Fitting a nanobody to the ParE toxin

The target is the plasmid stabilization system protein ParE, the toxin of a bacterial toxin–antitoxin pair.

Target sequence: MYRISITAQAQAEADAAYAWMYEHISPIFAEKWYQQLFENIETLTRHPNRCPIASESHKFPVEIRELLYGRSKHSKHRILFTVADDVVQILYVRHTARDEEES

Starting nanobody sequence: QVQLQESGGGLVQAGGSLRLTCALSERTLRGLNMGWFRQPPGKEREFVASLRARDGSTHYTDSVKGRFTISRDNAENTLYLQMNSLKTEDTAVYYCAATDPFSDVREDTIHYWGQGTQVTVSS

The two are predicted to dock like this:
Amino acid sequence: MYRISITAQAQAEADAAYAWMYEHISPIFAEKWYQQLFENIETLTRHPNRCPIASESHKFPVEIRELLYGRSKHSKHRILFTVADDVVQILYVRHTARDEEES
Amino acid sequence: QVQLQESGGGLVQAGGSLRLTCALSERTLRGLNMGWFRQPPGKEREFVASLRARDGSTHYTDSVKGRFTISRDNAENTLYLQMNSLKTEDTAVYYCAATDPFSDVREDTIHYWGQGTQVTVSS
């Protein structure tokens, strides 16, 4: 099984997403999204290679994979990570391009 | 943005008690592992206590076991440190700290620090 490491950047991005959903959707939605985010990240302790290589992986010095999380346009995010030895390092939590196009 | 705000510090006689409070602005504490650190005068910041978000388990440095209790009120989005039987050696600036739910509470894993509250224990 793999260990999870979350970068300060990824944590800050997760917290920013929570704050946005809290304000623009609802507190209950934001709470559930945040709890389920960590539940989804925990699934990467097993078989993280099931996730596809991210399209921007070539821009990084290491291979980057993505896990899609969320079921609505407002809450769909990409969890971007790399795997080194027995560690899955969570690098970013970012809105999908589709969600970023909403106004 | 996540901000941690400590309060409840002050001057107290040895043998007395204080309760420190850490408010997390605009967010719940449920998802984060939390803890308290302290910096005694002229010394490095040191671990005091931690609380794991997942199962509520707690850990304490040896010098405070049995005297200090860390706890959390999810409804108030607040972390507490109850300090009983205070000693002059407990004099320090106390910091609230938070990290992700997968990391142990250690100085090198902390993502968010409070600004600190002074606790002074007089004999």
């Amino acid at each position: 099984m793999y260990r999870i490491s979350i970068t300060a950047q990824a944590q800050a991005e997760a917290d920013a997403a929570y704050a946005w959903m809290y304000e623009h959707i609802s507190p209950i939605f934001a709470e559930k999204w945040y709890q389920q985010l960590f539940e989804n990240i925990e699934t990467l302790t097993r078989h993280p290679n099931r996730c596809p290589i991210a399209s921007e992986s070539h821009k990084f010095p290491v291979e980057i994979r993505e896990l899609l999380y969320g079921r609505s346009k407002h809450s769909k995010h990409r969890i971007l990570f790399t795997v080194a030895d027995d560690v899955v390092q969570i690098l970013y939590v970012r809105h999908t391009a589709r969600d970023e196009e909403e106004s | 943005q996540v901000q941690l705000q400590e309060s409840g510090g002050g001057l107290v006689q040895a043998g007395g008690s204080l309760r420190l409070t850490c408010a997390l602005s605009e967010r719940t504490l449920r998802g984060l592992n939390m803890g308290w650190f302290r910096q005694p005068p002229g010394k490095e910041r040191e671990f005091v206590a931690s609380l794991r978000a997942r199962d509520g388990s707690t850990h304490y440095t040896d010098s405070v076991k049995g005297r200090f209790t860390i706890s959390r009120d999810n409804a108030e989005n607040t972390l507490y440190l109850q300090m009983n039987s205070l000693k002059t050696e407990d004099t320090a600036v106390y910091y609230c700290a938070a990290t992700d739910p997968f990391s142990d509470v250690r100085e090198d894993t902390i993502h968010y620090w409070g600004q600190g509250t002074q606790v002074t224990v007089s004999s």

The site on ParE takes in a strand bearing Ile4 and Ile6, a helical stretch from Ala8 to Tyr22, and another from Glu31 to Glu42. Numbering is sequential along each chain and follows no antibody scheme. All structures and outcomes here are computed, and none has been tested experimentally. Every replacement is in the nanobody, and each mutant is built on and compared with the running best, initially the starting design.

Problem. Does Tyr112His, in CDR3, favour or disfavour binding?

Solution. It is predicted to disfavour binding strongly. The tyrosine lies against target Gln11 and Asp15 and hydrogen-bonds to the latter, while the mutant cannot be placed reliably. The smaller ring may cover this helix too poorly.

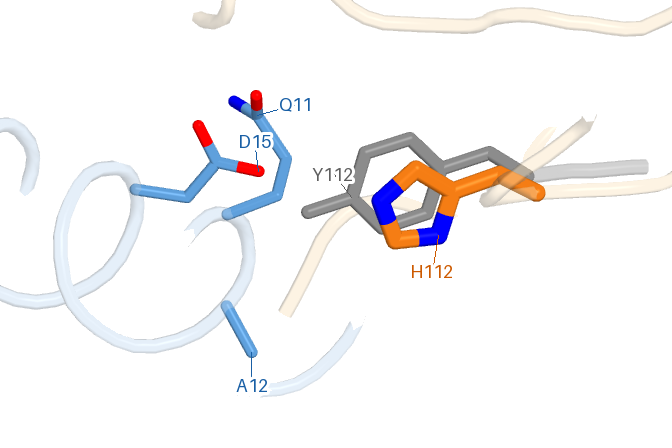
Tyr112His near target Gln11, Ala12 and Asp15, with the old side chain gray, the new one orange and target residues blue. These views use one predicted model apiece and draw its polar contacts as dashes; a bond that most other predictions lack is treated as absent in the text.

Problem. Would Leu32Arg/His111Asn/Tyr112Asp be worth keeping?

Solution. No, predicted binding declines sharply, and no dependable pose emerges. Leu32 in CDR1 only grazes the target, but His111 in CDR3 meets target Ala8 and Gln11 and hydrogen-bonds to the Ile6 backbone. Aspartate at 112 could repel target Asp15, though no single replacement can be blamed.

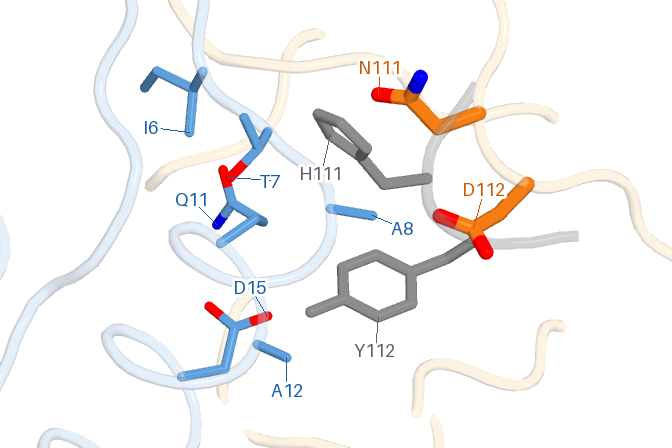
His111Asn/Tyr112Asp near target Ile6, Ala8, Gln11 and Asp15.

Problem. Does Thr28Asn, in CDR1, compromise recognition of the target?

Solution. No, predicted recognition improves, making this the running best. Threonine touches target Glu31, whereas asparagine rests against target Tyr18 and Tyr34 and hydrogen-bonds to Asp15 and Tyr34. Its amide, both donor and acceptor, seems to help link the helices in this setting.

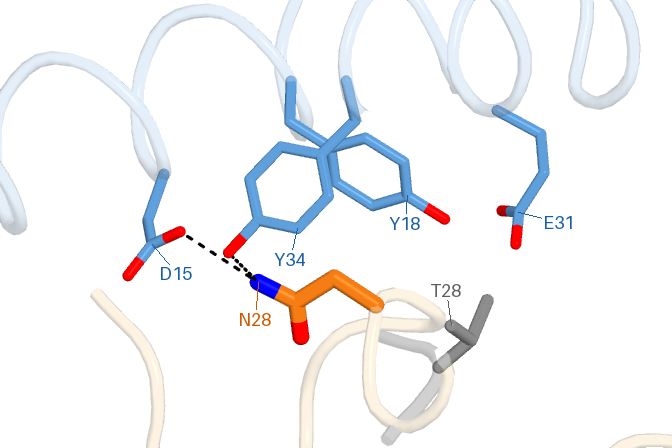
Thr28Asn with target Asp15, Tyr18, Glu31 and Tyr34.

Problem. Is binding favoured or disfavoured by Asp100Glu, in CDR3?

Solution. It is heavily disfavoured in the prediction. Aspartate sits against target Ile6, and glutamate leaves the pose uncertain. The charge is unchanged, so the extra methylene may crowd the strand or disturb the loop.

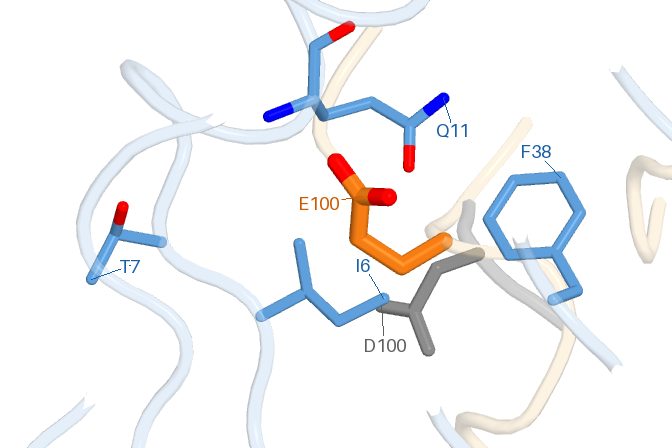
Asp100Glu, laid onto the earlier design's pose, near target Ile6, Thr7, Gln11 and Phe38.

Problem. Is Asn28Thr/Gly31Trp/Leu32Phe, all in CDR1, worth adopting?

Solution. Yes, predicted binding improves, and the whole set enters the running best. Where glycine merely brushed the target, tryptophan spreads over its Tyr34, Gln35 and Phe38. The restored Thr28 stays against target Tyr18 and Tyr34 without asparagine's hydrogen bonds, and Phe32, like leucine, makes only glancing contact. Burial of the broad indole is a plausible source of the gain, but the effects are not separated.

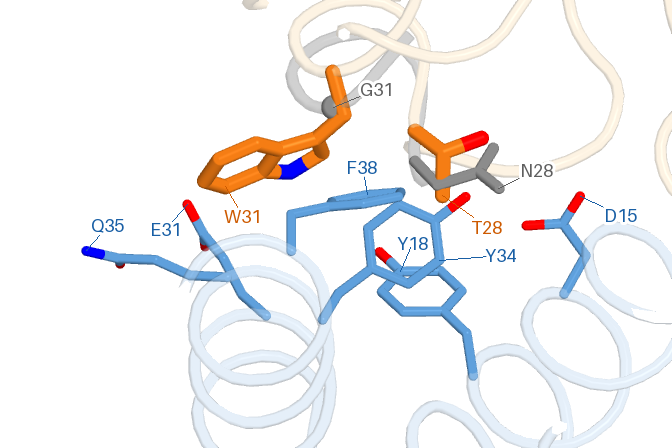
Asn28Thr/Gly31Trp with target Asp15, Tyr18, Tyr34, Gln35 and Phe38.

Problem. Does recognition suffer with Arg30Ala, in CDR1?

Solution. Yes, it is predicted to suffer badly. Arginine forms a salt bridge with target Glu31, whereas alanine makes no lasting contact. The backbone hydrogen bond from nanobody Arg27 to target Tyr18 also goes, so the cost may involve the loop's seating as well as its charge.

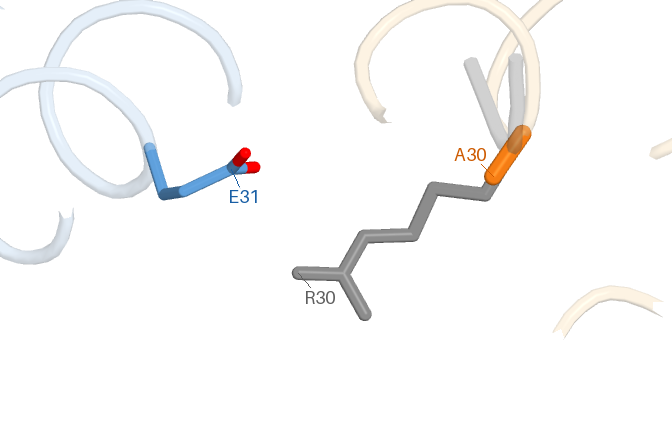
Arg30Ala beside target Glu31.

Problem. Does Phe32Tyr/Asn33Ser/Thr99Ile help or hinder binding?

Solution. It is expected to hinder binding severely, and no trustworthy pose is found. Phe32 only skims target Gln11, Asp15 and Tyr34, while Asn33 in CDR1 and Thr99 in CDR3 have no regular contact with the target. The contacts do not explain so large a loss.

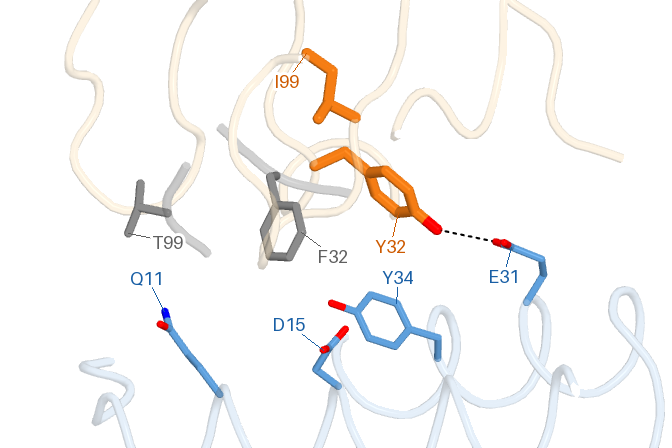
Phe32Tyr/Thr99Ile near target Gln11, Asp15, Glu31 and Tyr34.

Problem. Would Phe32Tyr/Asp104Arg/Thr109Ser be worth retaining?

Solution. No, computed binding declines. The new tyrosine hydroxyl allows a hydrogen bond to target Asp15, and CDR3 positions 104 and 109 lack steady target contact before and after. Added hydrogen bonding does not guarantee a gain, and the source of the loss is unclear.

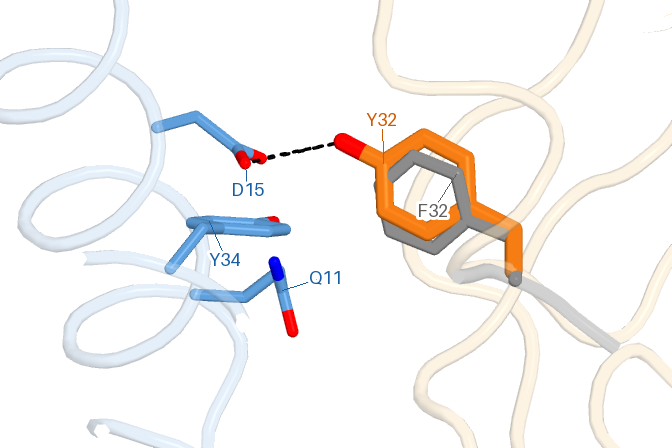
Phe32Tyr with target Gln11, Asp15 and Tyr34.

Problem. Does Thr109Ser alone compromise recognition?

Solution. No, predicted recognition is essentially unaffected, and the running best stands. Neither side chain engages the target. This suggests that the previous loss came from Phe32Tyr, Asp104Arg or the combination.

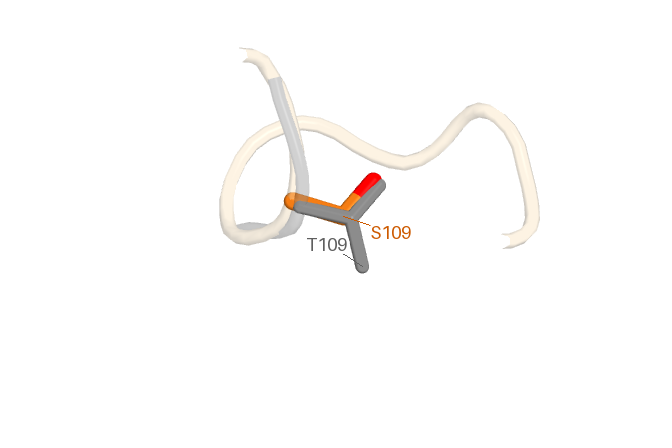
Thr109Ser, with no target residue close enough to be drawn.

Problem. Does Tyr112Val favour or disfavour binding?

Solution. It greatly disfavours binding in the model. Valine keeps none of tyrosine's hold on target Gln11 and Asp15. It is probably too short to reach them, and its side chain cannot hydrogen-bond.

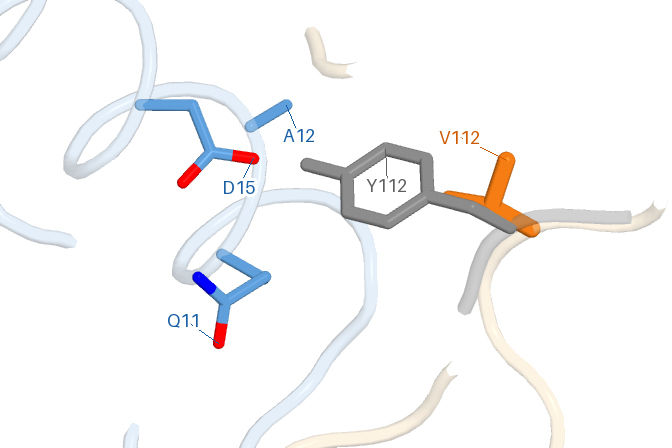
Tyr112Val near target Gln11, Ala12 and Asp15.

Problem. Should Leu29Gly/Phe32Tyr/Thr99Ile be kept?

Solution. No, predicted binding falls steeply. Tyr32 meets target Gln11 and hydrogen-bonds to Asp15, while positions 29 and 99 still make no steady contact. However, nanobody Val2 leaves target Asp15, and nanobody Arg27 trades its backbone bond to target Tyr18 for simple contact. Glycine may loosen CDR1, but Phe32Tyr/Thr99Ile appears in an earlier large loss too, so the blame stays open.

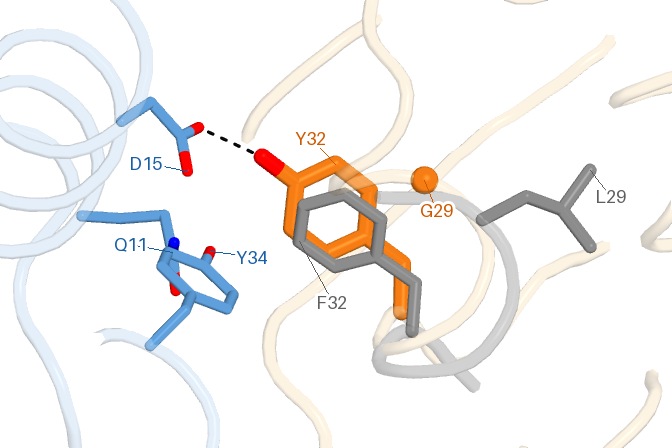
Leu29Gly/Phe32Tyr near target Gln11, Asp15 and Tyr34.

Problem. Is recognition compromised by Glu26Met, in CDR1?

Solution. No, it is predicted to improve, and this mutant becomes the running best. Glutamate hardly reaches target Tyr18 and Ala19, whereas methionine settles against Ala19. A flexible nonpolar chain presumably suits that methyl group better than a carboxylate does. The gain comes even though nanobody Arg30 loses its salt bridge to target Glu31.

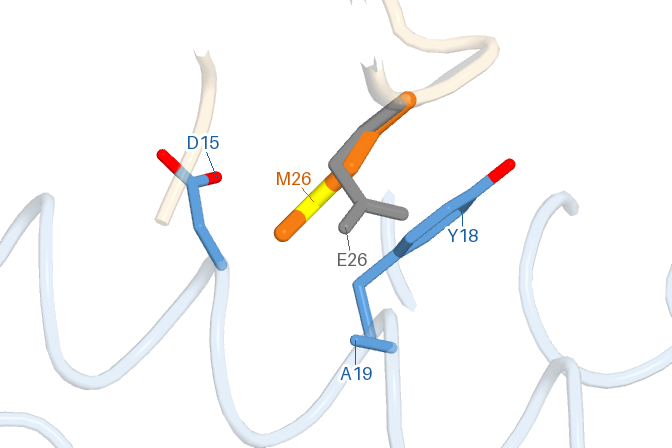
Glu26Met with target Asp15, Tyr18 and Ala19.

Problem. Does Phe102Leu, in CDR3, work for or against binding?

Solution. It is predicted to work against it. Phenylalanine nestles among target Ile4, Ile6, Phe38, Ile41 and Glu42. Leucine loses Ile6 and Phe38, and nanobody Trp31 also parts from target Phe38. This largely hydrophobic patch appears to need the ring's breadth.

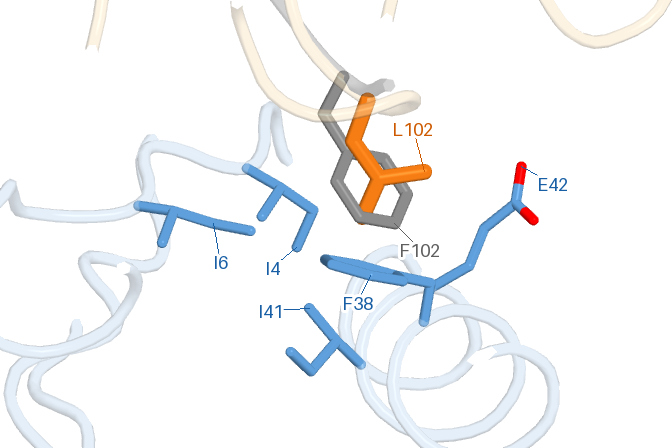
Phe102Leu among target Ile4, Ile6, Phe38, Ile41 and Glu42.

Problem. Would Arg30Lys be worth adopting?

Solution. Not especially; predicted binding barely changes, so arginine stays. It has no steady contact in the running best, while lysine forms a salt bridge with target Glu31, and nanobody Arg54 gains one with target Glu42. These bridges seem to add little, so alanine's earlier cost may reflect some other role of a long, basic side chain.

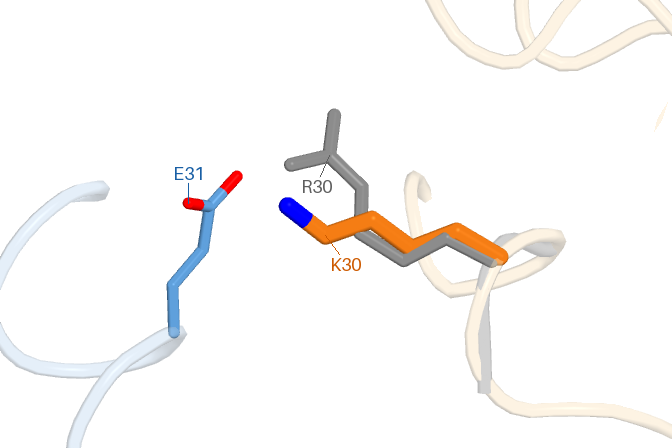
Arg30Lys beside target Glu31.

Problem. Does Trp31Ile impair recognition?

Solution. Yes, computed recognition weakens. Isoleucine still touches target Tyr34, Gln35 and Phe38, but lacks tryptophan's contact with Glu31 and hydrogen bond to Gln35. Nanobody Val2, Met26 and Arg27 lose interactions too, suggesting that the indole helps seat the surrounding region.

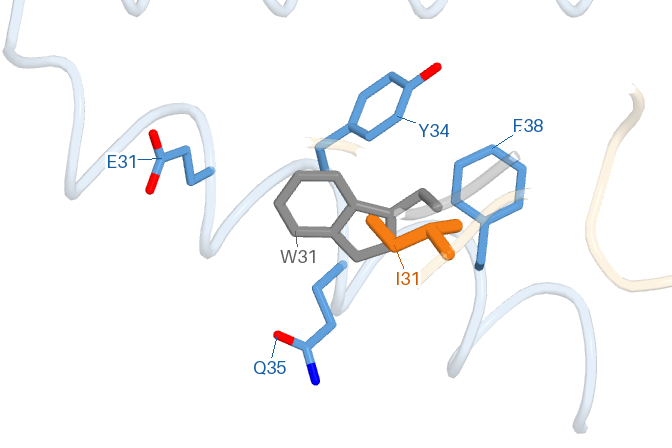
Trp31Ile with target Glu31, Tyr34, Gln35 and Phe38.

Problem. On the present running best, does Tyr112His favour or disfavour binding?

Solution. It disfavours predicted binding, though less drastically than before. Histidine preserves the hydrogen bond to target Asp15 but not tyrosine's snug fit against Gln11 and Asp15, and nanobody Val2 loses its contact with target Asp15. The bond alone appears insufficient.

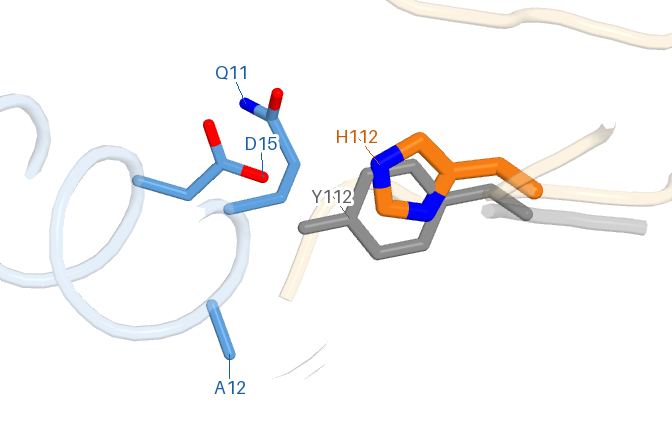
Tyr112His with target Gln11, Ala12 and Asp15.

Problem. Would Tyr112Ile be worth keeping?

Solution. No, expected binding drops sharply. Isoleucine only brushes target Asp15, giving up the hydrogen bond and the contact with Gln11. Taken with valine and histidine, this suggests a need for both a broad ring and a polar tip.

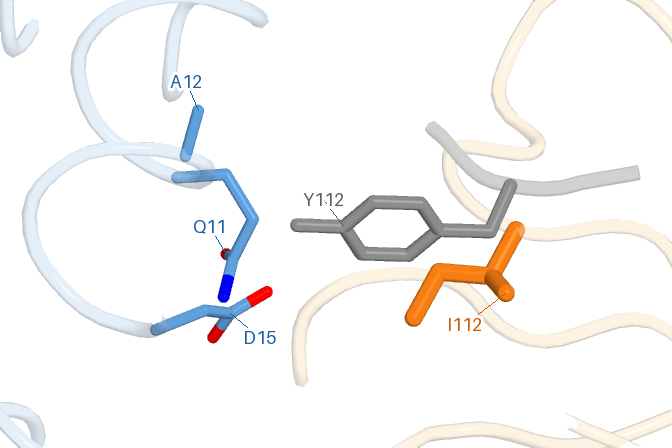
Tyr112Ile near target Gln11, Ala12 and Asp15.

Problem. Does Pro101Tyr, in CDR3, compromise recognition?

Solution. No, modelled recognition is about the same, and proline stays. Both residues lean on target Phe38, so either ring seems adequate. Contacts gained elsewhere, such as nanobody His111 with target Ala8, may be offset by losses such as nanobody Arg27's backbone bond to target Tyr18.

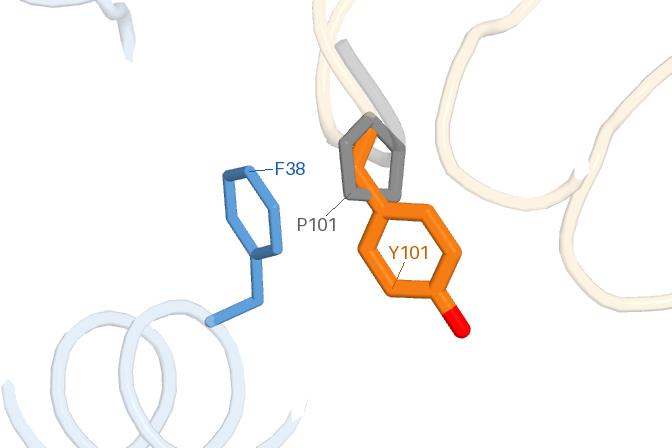
Pro101Tyr beside target Phe38.

The best design overall carries Glu26Met/Gly31Trp/Leu32Phe, with position 28 back at threonine. It has a confidently modelled interface and is predicted to bind far better than the start.

Final nanobody sequence: QVQLQESGGGLVQAGGSLRLTCALSMRTLRWFNMGWFRQPPGKEREFVASLRARDGSTHYTDSVKGRFTISRDNAENTLYLQMNSLKTEDTAVYYCAATDPFSDVREDTIHYWGQGTQVTVSS

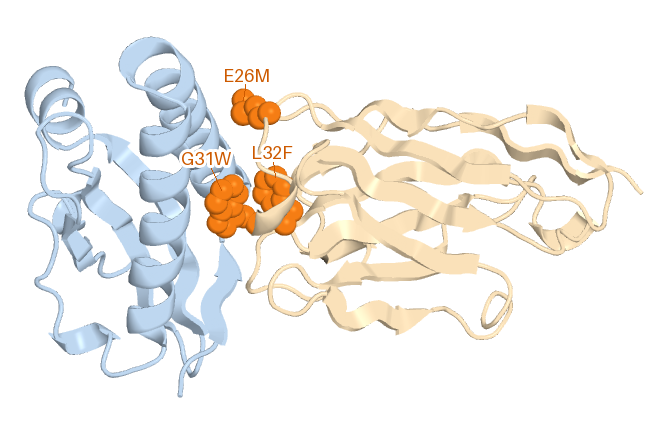
The whole final complex, with the target pale blue, the nanobody pale orange and side chains that differ from the start as orange spheres.

What does ParE want from a binder? The predictions favour large aromatic side chains at the nanobody's main contact points: Phe102 in the patch around target Ile4, Ile6, Phe38 and Ile41; Trp31 across target Tyr34, Gln35 and Phe38; and Tyr112 against target Gln11, hydrogen-bonded to Asp15. Around these they favour nonpolar Met26 at target Ala19, short Asp100 at target Ile6, and a small polar residue at 28 beside target Tyr18 and Tyr34. Nanobody position 30 accepts arginine or lysine, and 101 proline or tyrosine.

The predictions argue against shrinking those main aromatics, lengthening Asp100 or cutting position 30 to alanine. Combinations containing Phe32Tyr also fare worse, although that replacement is never isolated. An extra salt bridge or hydrogen bond is no assurance of better predicted binding, and broad, close side-chain contact is the better guide.